# Swapping side chains in an antibody against a Moraxella DUF2789 protein

The target is a DUF2789 domain-containing protein from Moraxella.

Target sequence: MLGDVEYTINELFAQLGLDDSDEAIEQFIKTHQLPGDVMLNQADFWNEKQKAFLNEEWRRDAVWSLVIDDLNERLHKEAM

Starting antibody Fv, numbered sequentially along each chain: VH: QITLKESGPTLVKPTQTLTLTCTVSGFSLTDYRVHWIRQPPGKALEWLGVIRHNDRKYYNAAFMSRLTITKDNSKNQVVLTMNNMDPVDTATYYCARGGKDIPNLVYWGQGTLVTVSS VL: DIQMTQSPSSLSASVGDRVTITCKASQDVVDYVAWYQQKPGKAPKLLIYDASNRFTGVPDRFSGSGYGTDFTFTISSLQPEDIATYFCQQDINQPYTFGQGTKLEIK

Predicted complex (target, then binder):
């Protein structure tokens, strides 16, 4: 499992059922910035299926966890 | 055949910096994250932080100001550094890894007791 | 941080008894709760993950249940080798927090 090719952020957005164009992703990140003490999976803008996916995949040493890490970082970066 | 082993000093004076090394075998640090956990005598386990295969790190906020986790993939070593030690930091320190198919902490080192006293 | 509160803190039981330990989370943790066994001087050993799944090689007298905030760990028929301290842990949100432990003794 580990050592497989990592997914892209575009693939993550597609998996979450969101518009996965680069423009849509940048707009999402700009408009969904999180407070520093709110981890990505705790955000209230996810529906139940999105939250279940993030909870399950982020805590694993798996192909999705690294791109979820990247999204979390970007959701905390632009709110400054 | 997966093993983790903690090594380092067993006695540290207040204000000194603790450095512990976790030496791993049976897996590659390029494939798996490694966690640090401690247990004060007679108390609950406390999760300290984790380093992923790509060097991304997450720390328990309670320790974040004085805690650093690093690794050397070629030496199979993960290093915990904790500054400004205090007697309340007396604990057994463990490194641990998740399972192959579950993230729960399946593989643990034997632990090393670190005593902080004047 | 999510607090995990175990009950009881200690327990004495006889061989063959059914033993029940509870764990309450301060927030919804879904089913992301694990149970560990720790013998003196040893590292914890994973018994139950995701509230109810026995880890590989764990005897079937060990079981778990629960969802949300209330979790139960059961030993159906206590054996002499089950003397240990038992901990719950949530692993949905960092920091991954542990219960304070339940020390189990055989009388």
């Amino acid at each position: 499992m580990l050592g497989d090719v990592e997914y892209t952020i575009n693939e993550l957005f597609a998996q979450l059922g969101l518009d996965d164009s680069d423009e849509a992703i940048e707009q999402f990140i700009k408009t969904h910035q999180l407070p520093g003490d709110v981890m990505l999976n705790q955000a209230d803008f996810w529906n139940e299926k999105q939250k279940a996916f993030l909870n399950e995949e982020w805590r694993r040493d798996a192909v999705w966890s690294l791109v979820i890490d990247d999204l979390n970082e970007r959701l905390h970066k632009e709110a400054m | 055949q997966i093993t983790l082993k903690e090594s380092g000093p067993t006695l540290v004076k207040p204000t000194q910096t603790l450095t512990l090394t976790c030496t791993v075998s049976g897996f590659s640090l390029t494939d798996y994250r490694v966690h640090w956990i401690r247990q004060p005598p007679g108390k609950a386990l406390e999760w300290l932080g984790v380093i992923r295969h790509n060097d991304r790190k997450y720390y328990n906020a309670a320790f974040m100001s004085r805690l650093t986790i690093t690794k050397d993939n070629s030496k199979n070593q993960v290093v915990l550094t904790m500054n400004n030690m205090d007697p309340v930091d007396t604990a057994t320190y463990y490194c641990a890894r998740g399972g192959k198919d579950i993230p729960n902490l399946v593989y643990w080192g034997q632990g090393t007791l670190v005593t902080v006293s004047s | 941080d999510i607090q995990m509160t175990q009950s009881p803190s200690s327990l004495s039981a006889s061989v063959g008894d059914r033993v029940t330990i509870t764990c309450k989370a301060s927030q919804d943790v879904v089913d992301y709760v694990a149970w560990y066994q720790q013998k003196p001087g040893k590292a914890p050993k994973l018994l139950i993950y995701d509230a109810s799944n026995r880890f590989t090689g764990v005897p079937d007298r060990f079981s778990g249940s629960g969802y949300g905030t209330d979790f139960t760990f059961t030993i159906s028929s206590l054996q002499p080798e089950d003397i240990a301290t038992y901990f719950c842990q949530q692993d949905i949100n960092q920091p991954y927090t542990f219960g304070q432990g339940t020390k189990l003794e055989i009388k």

All structures and effects on binding come from computer modelling rather than measurement.

## VH R33M, H53F, N54Y and VL Y96W

Combining VH R33M, H53F and N54Y with VL Y96W leaves predicted binding about level, so the starting design remains the parent. VH Met33 gives up arginine's salt bridge to target Asp61 and its contacts with Arg60. Meanwhile, VH Tyr54 gains hydrogen bonds to target Ser65, Leu66 and Asp69. The gains and losses may cancel.

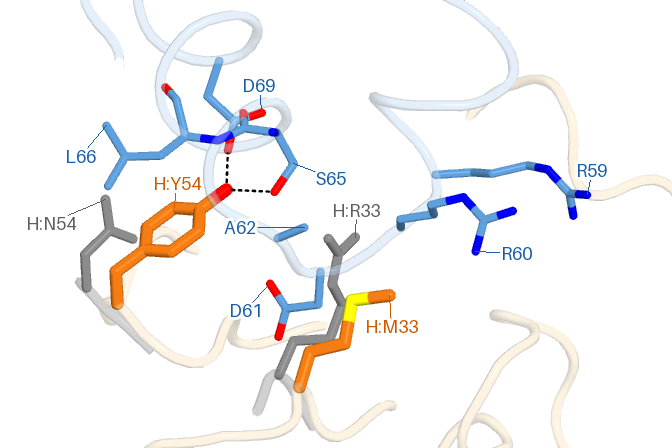
VH R33M and N54Y near target Asp61, Ser65 and Asp69, with old side chains gray, new ones orange and target residues blue. Each close-up shows one of several predicted models, with close polar atoms joined by dashes; some don't hold up in repeat predictions, and the text doesn't count them.

## VH H53L, D101E, I102D and VL D31K

The variant with VH H53L, D101E and I102D plus VL D31K outperforms the parent in silico and replaces it. Reversing the charge at VL 31, in CDR-L1, creates a salt bridge to target Glu56 where aspartate had no lasting contact. VH Leu53 still lies against target Leu66 and adds Asp61, while VH Glu101 keeps the backbone hydrogen bond to target Arg60. The new charge pair is a plausible cause, though no swap is tested alone.

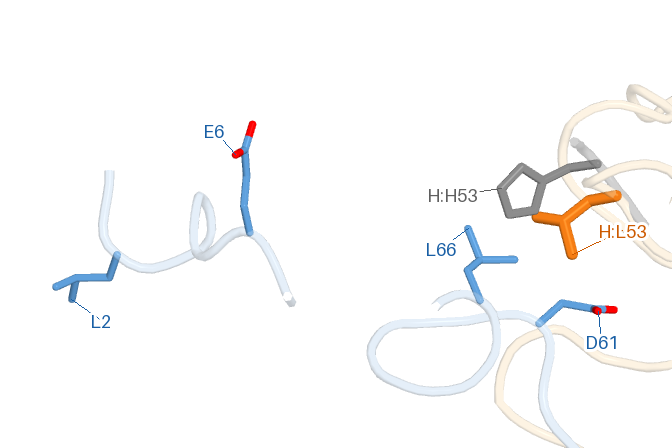
VH H53L beside target Asp61 and Leu66.

## VH R33M, Y58S, G99E and E101K

Together, VH R33M, Y58S, G99E and E101K are expected to hurt binding, and the parent stays. VH Met33 again forfeits the salt bridge to target Asp61. In CDR-H2, VH Tyr58 rests on target Met39 and Trp58 and hydrogen-bonds to Asp69; serine, probably too short, keeps none of this. VH Lys101 also loses the backbone bond to target Arg60.

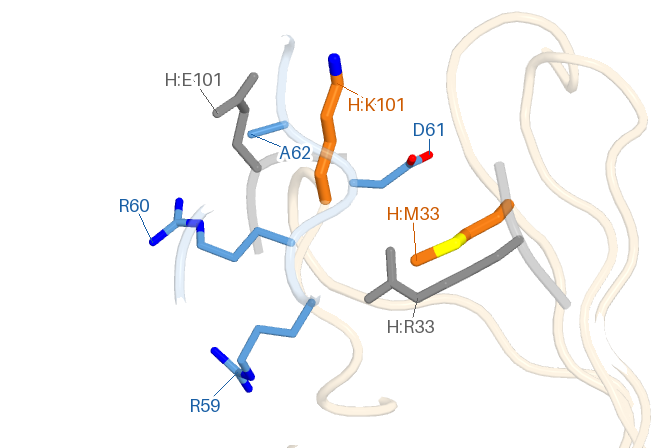
VH R33M and E101K near target Arg59, Arg60 and Asp61.

## VH D31S, Y32N, Y58E and G98Y

VH D31S, Y32N, Y58E and G98Y are predicted to destabilize the complex greatly and are dropped. The variant cannot be placed reliably on the target, so its contacts are unknown. Judging from the parent, glutamate at VH 58 would remove an aromatic surface and bring a negative charge near target Asp69.

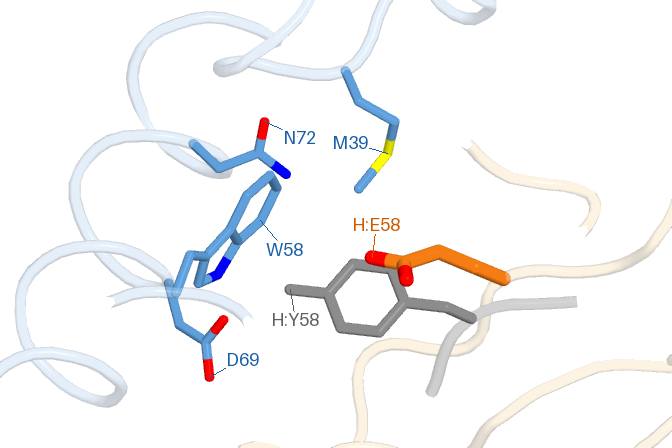
VH Y58E with target Met39, Trp58 and Asp69.

## VL P95R

On its own, VL P95R is predicted to stabilize the complex, and it joins the parent. Proline at this CDR-L3 position has no persistent partner, whereas arginine hydrogen-bonds to the backbone of target Gly36 and lies against Met39. Its long stem and polar tip appear to suit this loop. Nearby, VL Gln27 and Asn93 gain hydrogen bonds to target Gln42, although VL Asn93 loses its bond to target Asn41.

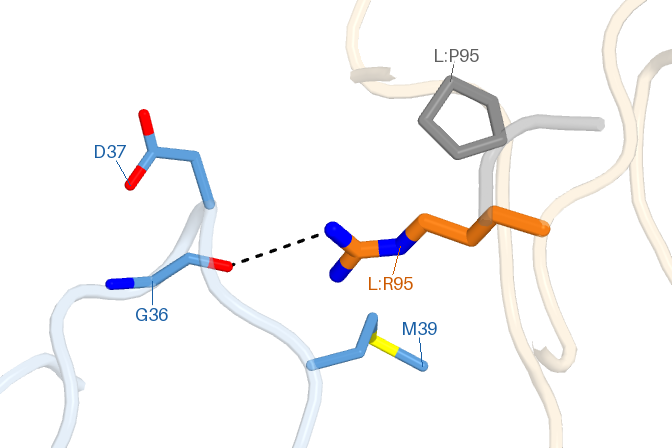
VL P95R near target Gly36, Asp37 and Met39, with the old binder superimposed on the new pose.

## VH L53H, K100R and VL D91E, I92N

With VH L53H and K100R plus VL D91E and I92N, the antibody underperforms in silico, so the parent stands. The VL swaps preserve their polar contacts, but VL Asn92 loses isoleucine's packing against target Asn55. VH His53 lets go of target Leu66, VH Arg100 loses a backbone bond to target Asp61, and VH Glu101 no longer pairs with target Arg60. These scattered losses may add up.

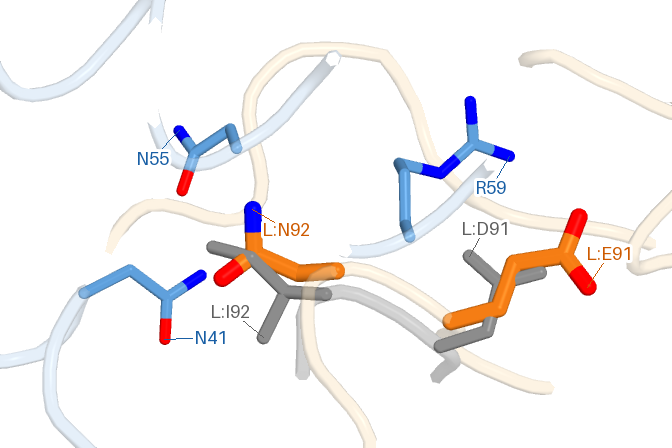
VL I92N and D91E beside target Asn41, Asn55 and Arg59.

## VH N54A, K100P, P103G and VL D91N

The combination of VH N54A, K100P and P103G with VL D91N is expected to help and becomes the parent. The swapped residues' own contacts do not explain this. VH Ala54 loses a hydrogen bond to target Asp69, VL Asn91 loses a salt bridge to target Arg59, and all four only graze the target.

Elsewhere, VH Arg52 gains a hydrogen bond to the backbone of target Trp58, and VH Asp102 settles against target Arg59. Proline restricts a backbone and glycine frees it, so CDR-H3 may adopt a better-fitting shape.

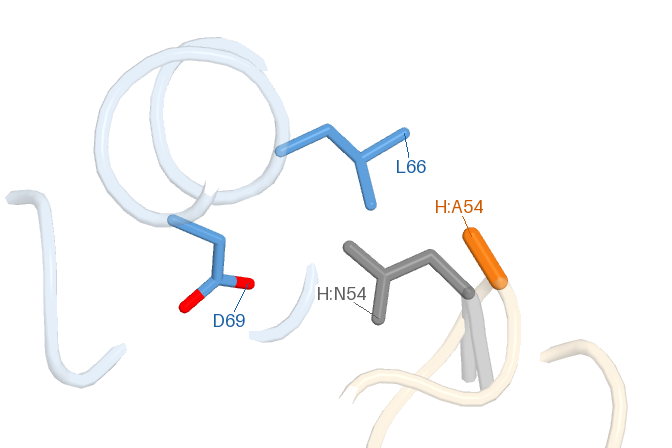
VH N54A beside target Leu66 and Asp69.

## VH R33Y, R52T, Y58N and VL K31E

A variant carrying VH R33Y, R52T and Y58N with VL K31E underperforms badly in silico and is set aside. No trustworthy bound structure emerges. In the parent, VH Arg33, VH Arg52 and VL Lys31 between them form salt bridges to target Asp61, Asp69 and Glu56. Removing those positive charges along with the VH Tyr58 ring probably leaves this acidic surface poorly matched.

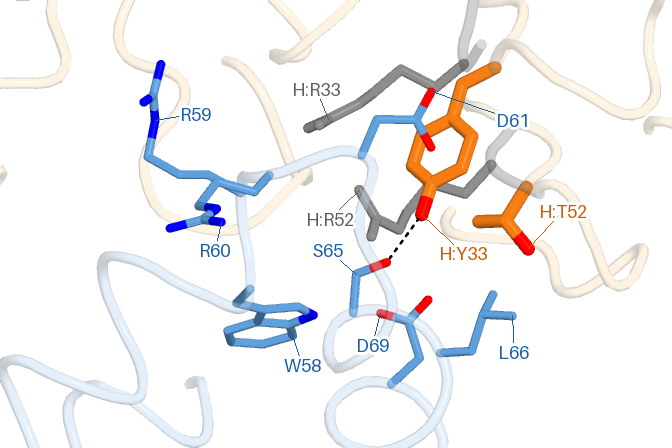
VH R33Y and R52T with target Trp58, Asp61 and Asp69.

## VH L53Y, Y58I, P100Y and VL K31S

Strong destabilization is predicted for VH L53Y, Y58I and P100Y with VL K31S, and none is kept. VH Ile58 holds none of tyrosine's contacts, suggesting that hydrophobicity alone is insufficient there. VL Ser31 cannot form the salt bridge to target Glu56. New packing between VH Tyr53 and target Leu66 apparently fails to compensate.

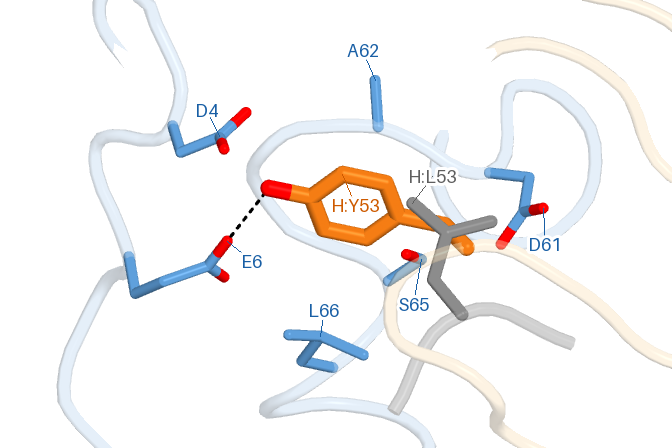
VH L53Y near target Asp61, Ala62 and Leu66.

## VL F55L

VL F55L makes little predicted difference, and the parent keeps phenylalanine. Neither side chain at this CDR-L2 position engages the target consistently, which probably explains the tolerance.

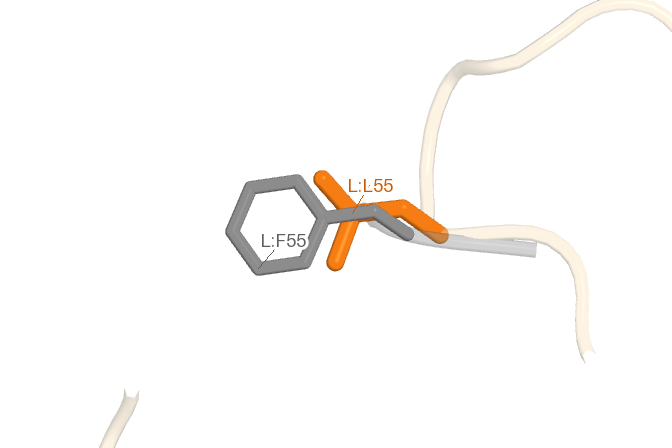
VL F55L, with no target residue near enough to draw.

## VH L53F, A54Y and VL Y32M, I92L

Pairing VH L53F and A54Y with VL Y32M and I92L is expected to hurt, so the parent is unchanged. VL Met32 still touches target Asn55 and Arg59 but loses tyrosine's packing and hydrogen bond with Glu56. VL Lys31 also ends up near target Arg59, a like charge. These costs seem to outweigh the hydrogen bonds that VH Tyr54 again makes to target Ser65, Leu66 and Asp69.

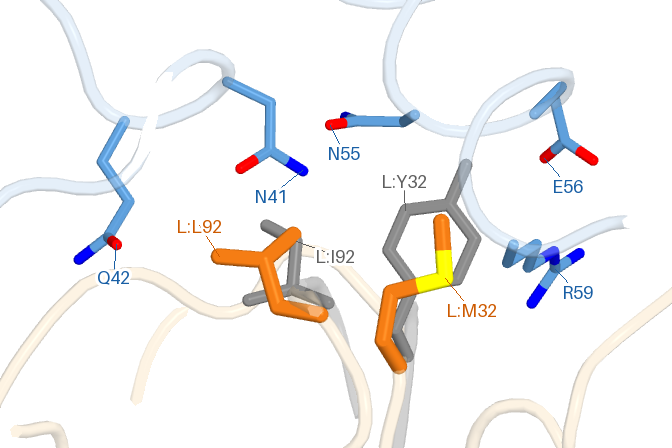
VL Y32M and I92L near target Asn41, Asn55, Glu56 and Arg59.

## VH D31Y, R56K and VL D50I, N91S

VH D31Y and R56K with VL D50I and N91S underperform by a wide margin in silico and are discarded. VH Lys56 keeps the salt bridge to target Glu73 but loses Asp70 and the backbone bond to Asp69. Arginine's broad, forked tip can serve more partners than lysine's amine. VL Ile50 also gives up the salt bridge to target Arg59, which a new hydrogen bond from VL Ser91 apparently cannot replace.

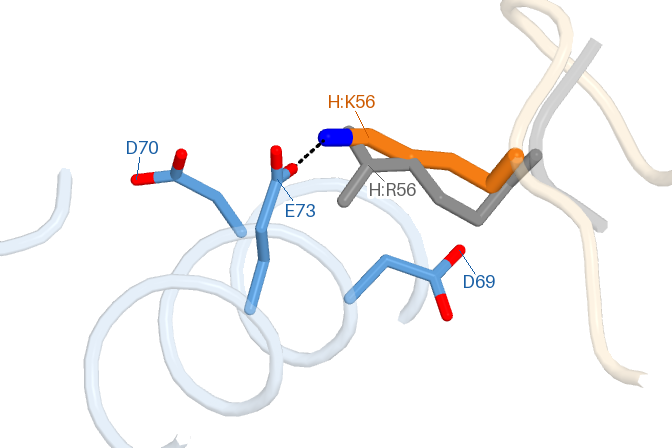
VH R56K beside target Asp69, Asp70 and Glu73.

## VH R52K, Y58G, P100R and VL Q94E

Introducing VH R52K, Y58G and P100R with VL Q94E is predicted to destabilize the complex severely, and the parent stays. VH Lys52 still pairs with target Asp69 but loses arginine's bonds to Trp58, Arg60, Asp61 and Ser65. VH Gly58 has no side chain to stand in for the ring. VL Glu94 leaves target Trp58 and sits near Asp69, where repulsion is likely.

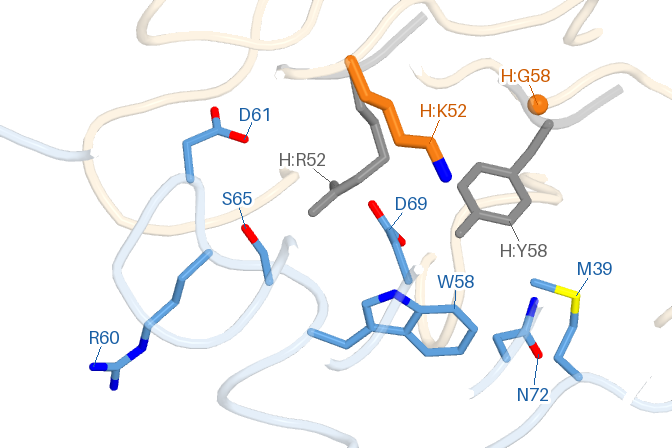
VH R52K and Y58G among target Met39, Trp58, Asp61 and Asp69.

## VH R33T, Y58F, G103A and VL V30I

VH R33T, Y58F and G103A with VL V30I are expected to hurt substantially and are not carried forward. VH Phe58 retains the packing against target Met39 and Trp58 but, lacking a hydroxyl, loses the bond to Asp69. VH Thr33 hydrogen-bonds to target Asp61 without matching its charge. Either loss could matter, as could replacing the flexible VH Gly103.

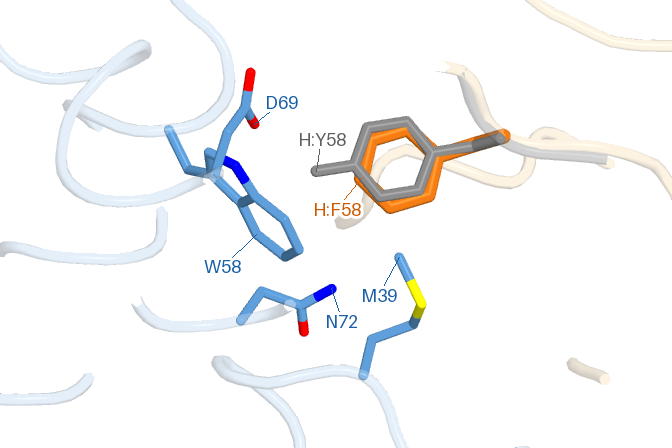
VH Y58F beside target Met39, Trp58 and Asp69.

## VH L53F and VL Y32W, D50G, N93F

In silico, VH L53F with VL Y32W, D50G and N93F greatly underperforms the parent, which is retained. VL Gly50 loses the salt bridge to target Arg59. Target Glu56 loses both its hydrogen bond from VL 32 and its salt bridge from VL Lys31. The new aromatic rings all touch the target, but their packing seems a poor exchange for these polar bonds.

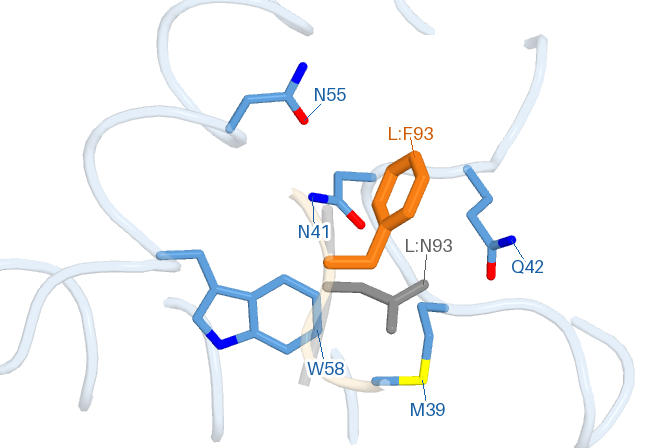
VL N93F near target Met39, Asn41 and Gln42.

## VH R56N, G103Y and VL V30K, D50Y

For VH R56N and G103Y with VL V30K and D50Y, the prediction is a much less stable complex, so the swaps are dropped. VH Asn56 loses the salt bridges to target Asp70 and Glu73, and VL Tyr50 loses the one to target Arg59. VL Lys31 separates from target Glu56, while VL Lys30 approaches target Lys51. Poorer charge matching across both chains is the likely reason.

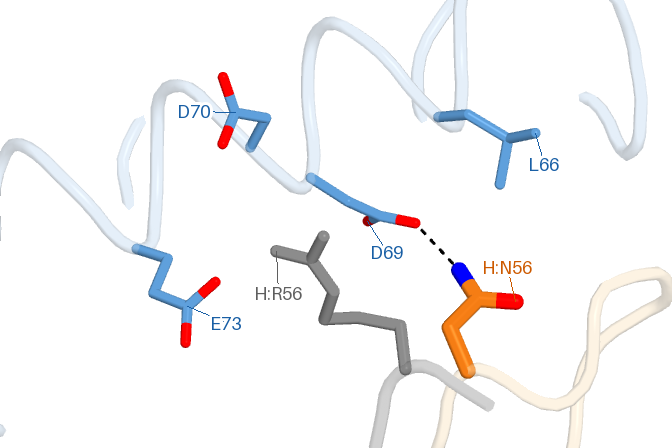
VH R56N near target Asp69, Asp70 and Glu73.

## VL N93T

VL N93T is about neutral in silico, and asparagine stays. Threonine still contacts target Met39 and trades the hydrogen bond to Gln42 for packing, suggesting that this bond is dispensable.

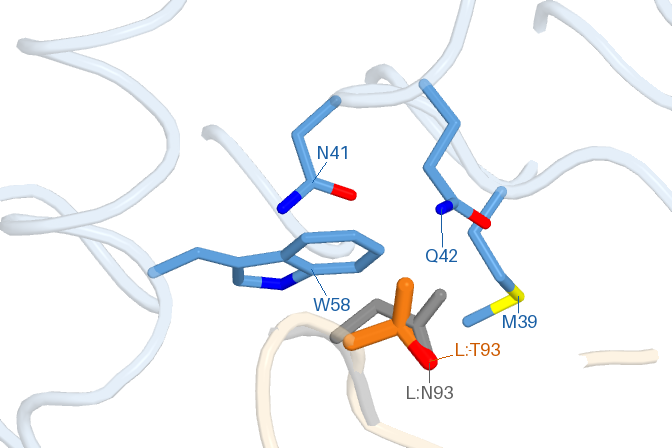
VL N93T beside target Met39 and Gln42.

## The final design

The best design is the last parent, carrying VH H53L, N54A, K100P, D101E, I102D and P103G with VL D31K, D91N and P95R. It far outperforms the starting antibody in silico, and its interface is modelled with confidence.

Final sequence: VH: QITLKESGPTLVKPTQTLTLTCTVSGFSLTDYRVHWIRQPPGKALEWLGVIRLADRKYYNAAFMSRLTITKDNSKNQVVLTMNNMDPVDTATYYCARGGPEDGNLVYWGQGTLVTVSS VL: DIQMTQSPSSLSASVGDRVTITCKASQDVVKYVAWYQQKPGKAPKLLIYDASNRFTGVPDRFSGSGYGTDFTFTISSLQPEDIATYFCQQNINQRYTFGQGTKLEIK

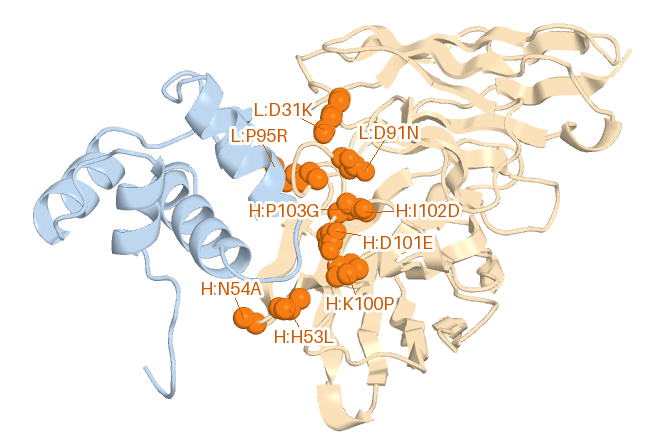
The final complex, with the target pale blue, the binder pale orange and side chains that differ from the start as orange spheres.

## What this target wants from a binder

The predictions favor arginines facing the target's acidic residues: VH Arg33 at target Asp61, VH Arg52 between target Asp61 and Asp69, and VH Arg56 at target Asp70 and Glu73. They also favor VH Tyr58, whose ring covers target Met39 and Trp58 while its hydroxyl reaches Asp69. Every variant replacing that tyrosine underperforms, though always alongside other swaps.

On VL, the preferred residues are a positive Lys31 and a hydrogen-bonding Tyr32 for target Glu56, and a negative VL Asp50 for target Arg59. VL Arg95, reaching target Gly36 and Met39, is the only predicted gain traced to a single swap. VL 55 and 93 each tolerate a modest change.

The predictions argue against breaking the final design's salt bridges, replacing VH Arg52 or Arg56 even with lysine, or bringing like charges together. Extra aromatic bulk does not yield a better variant here, whereas a set of swaps that trims side chains and alters CDR-H3 flexibility does.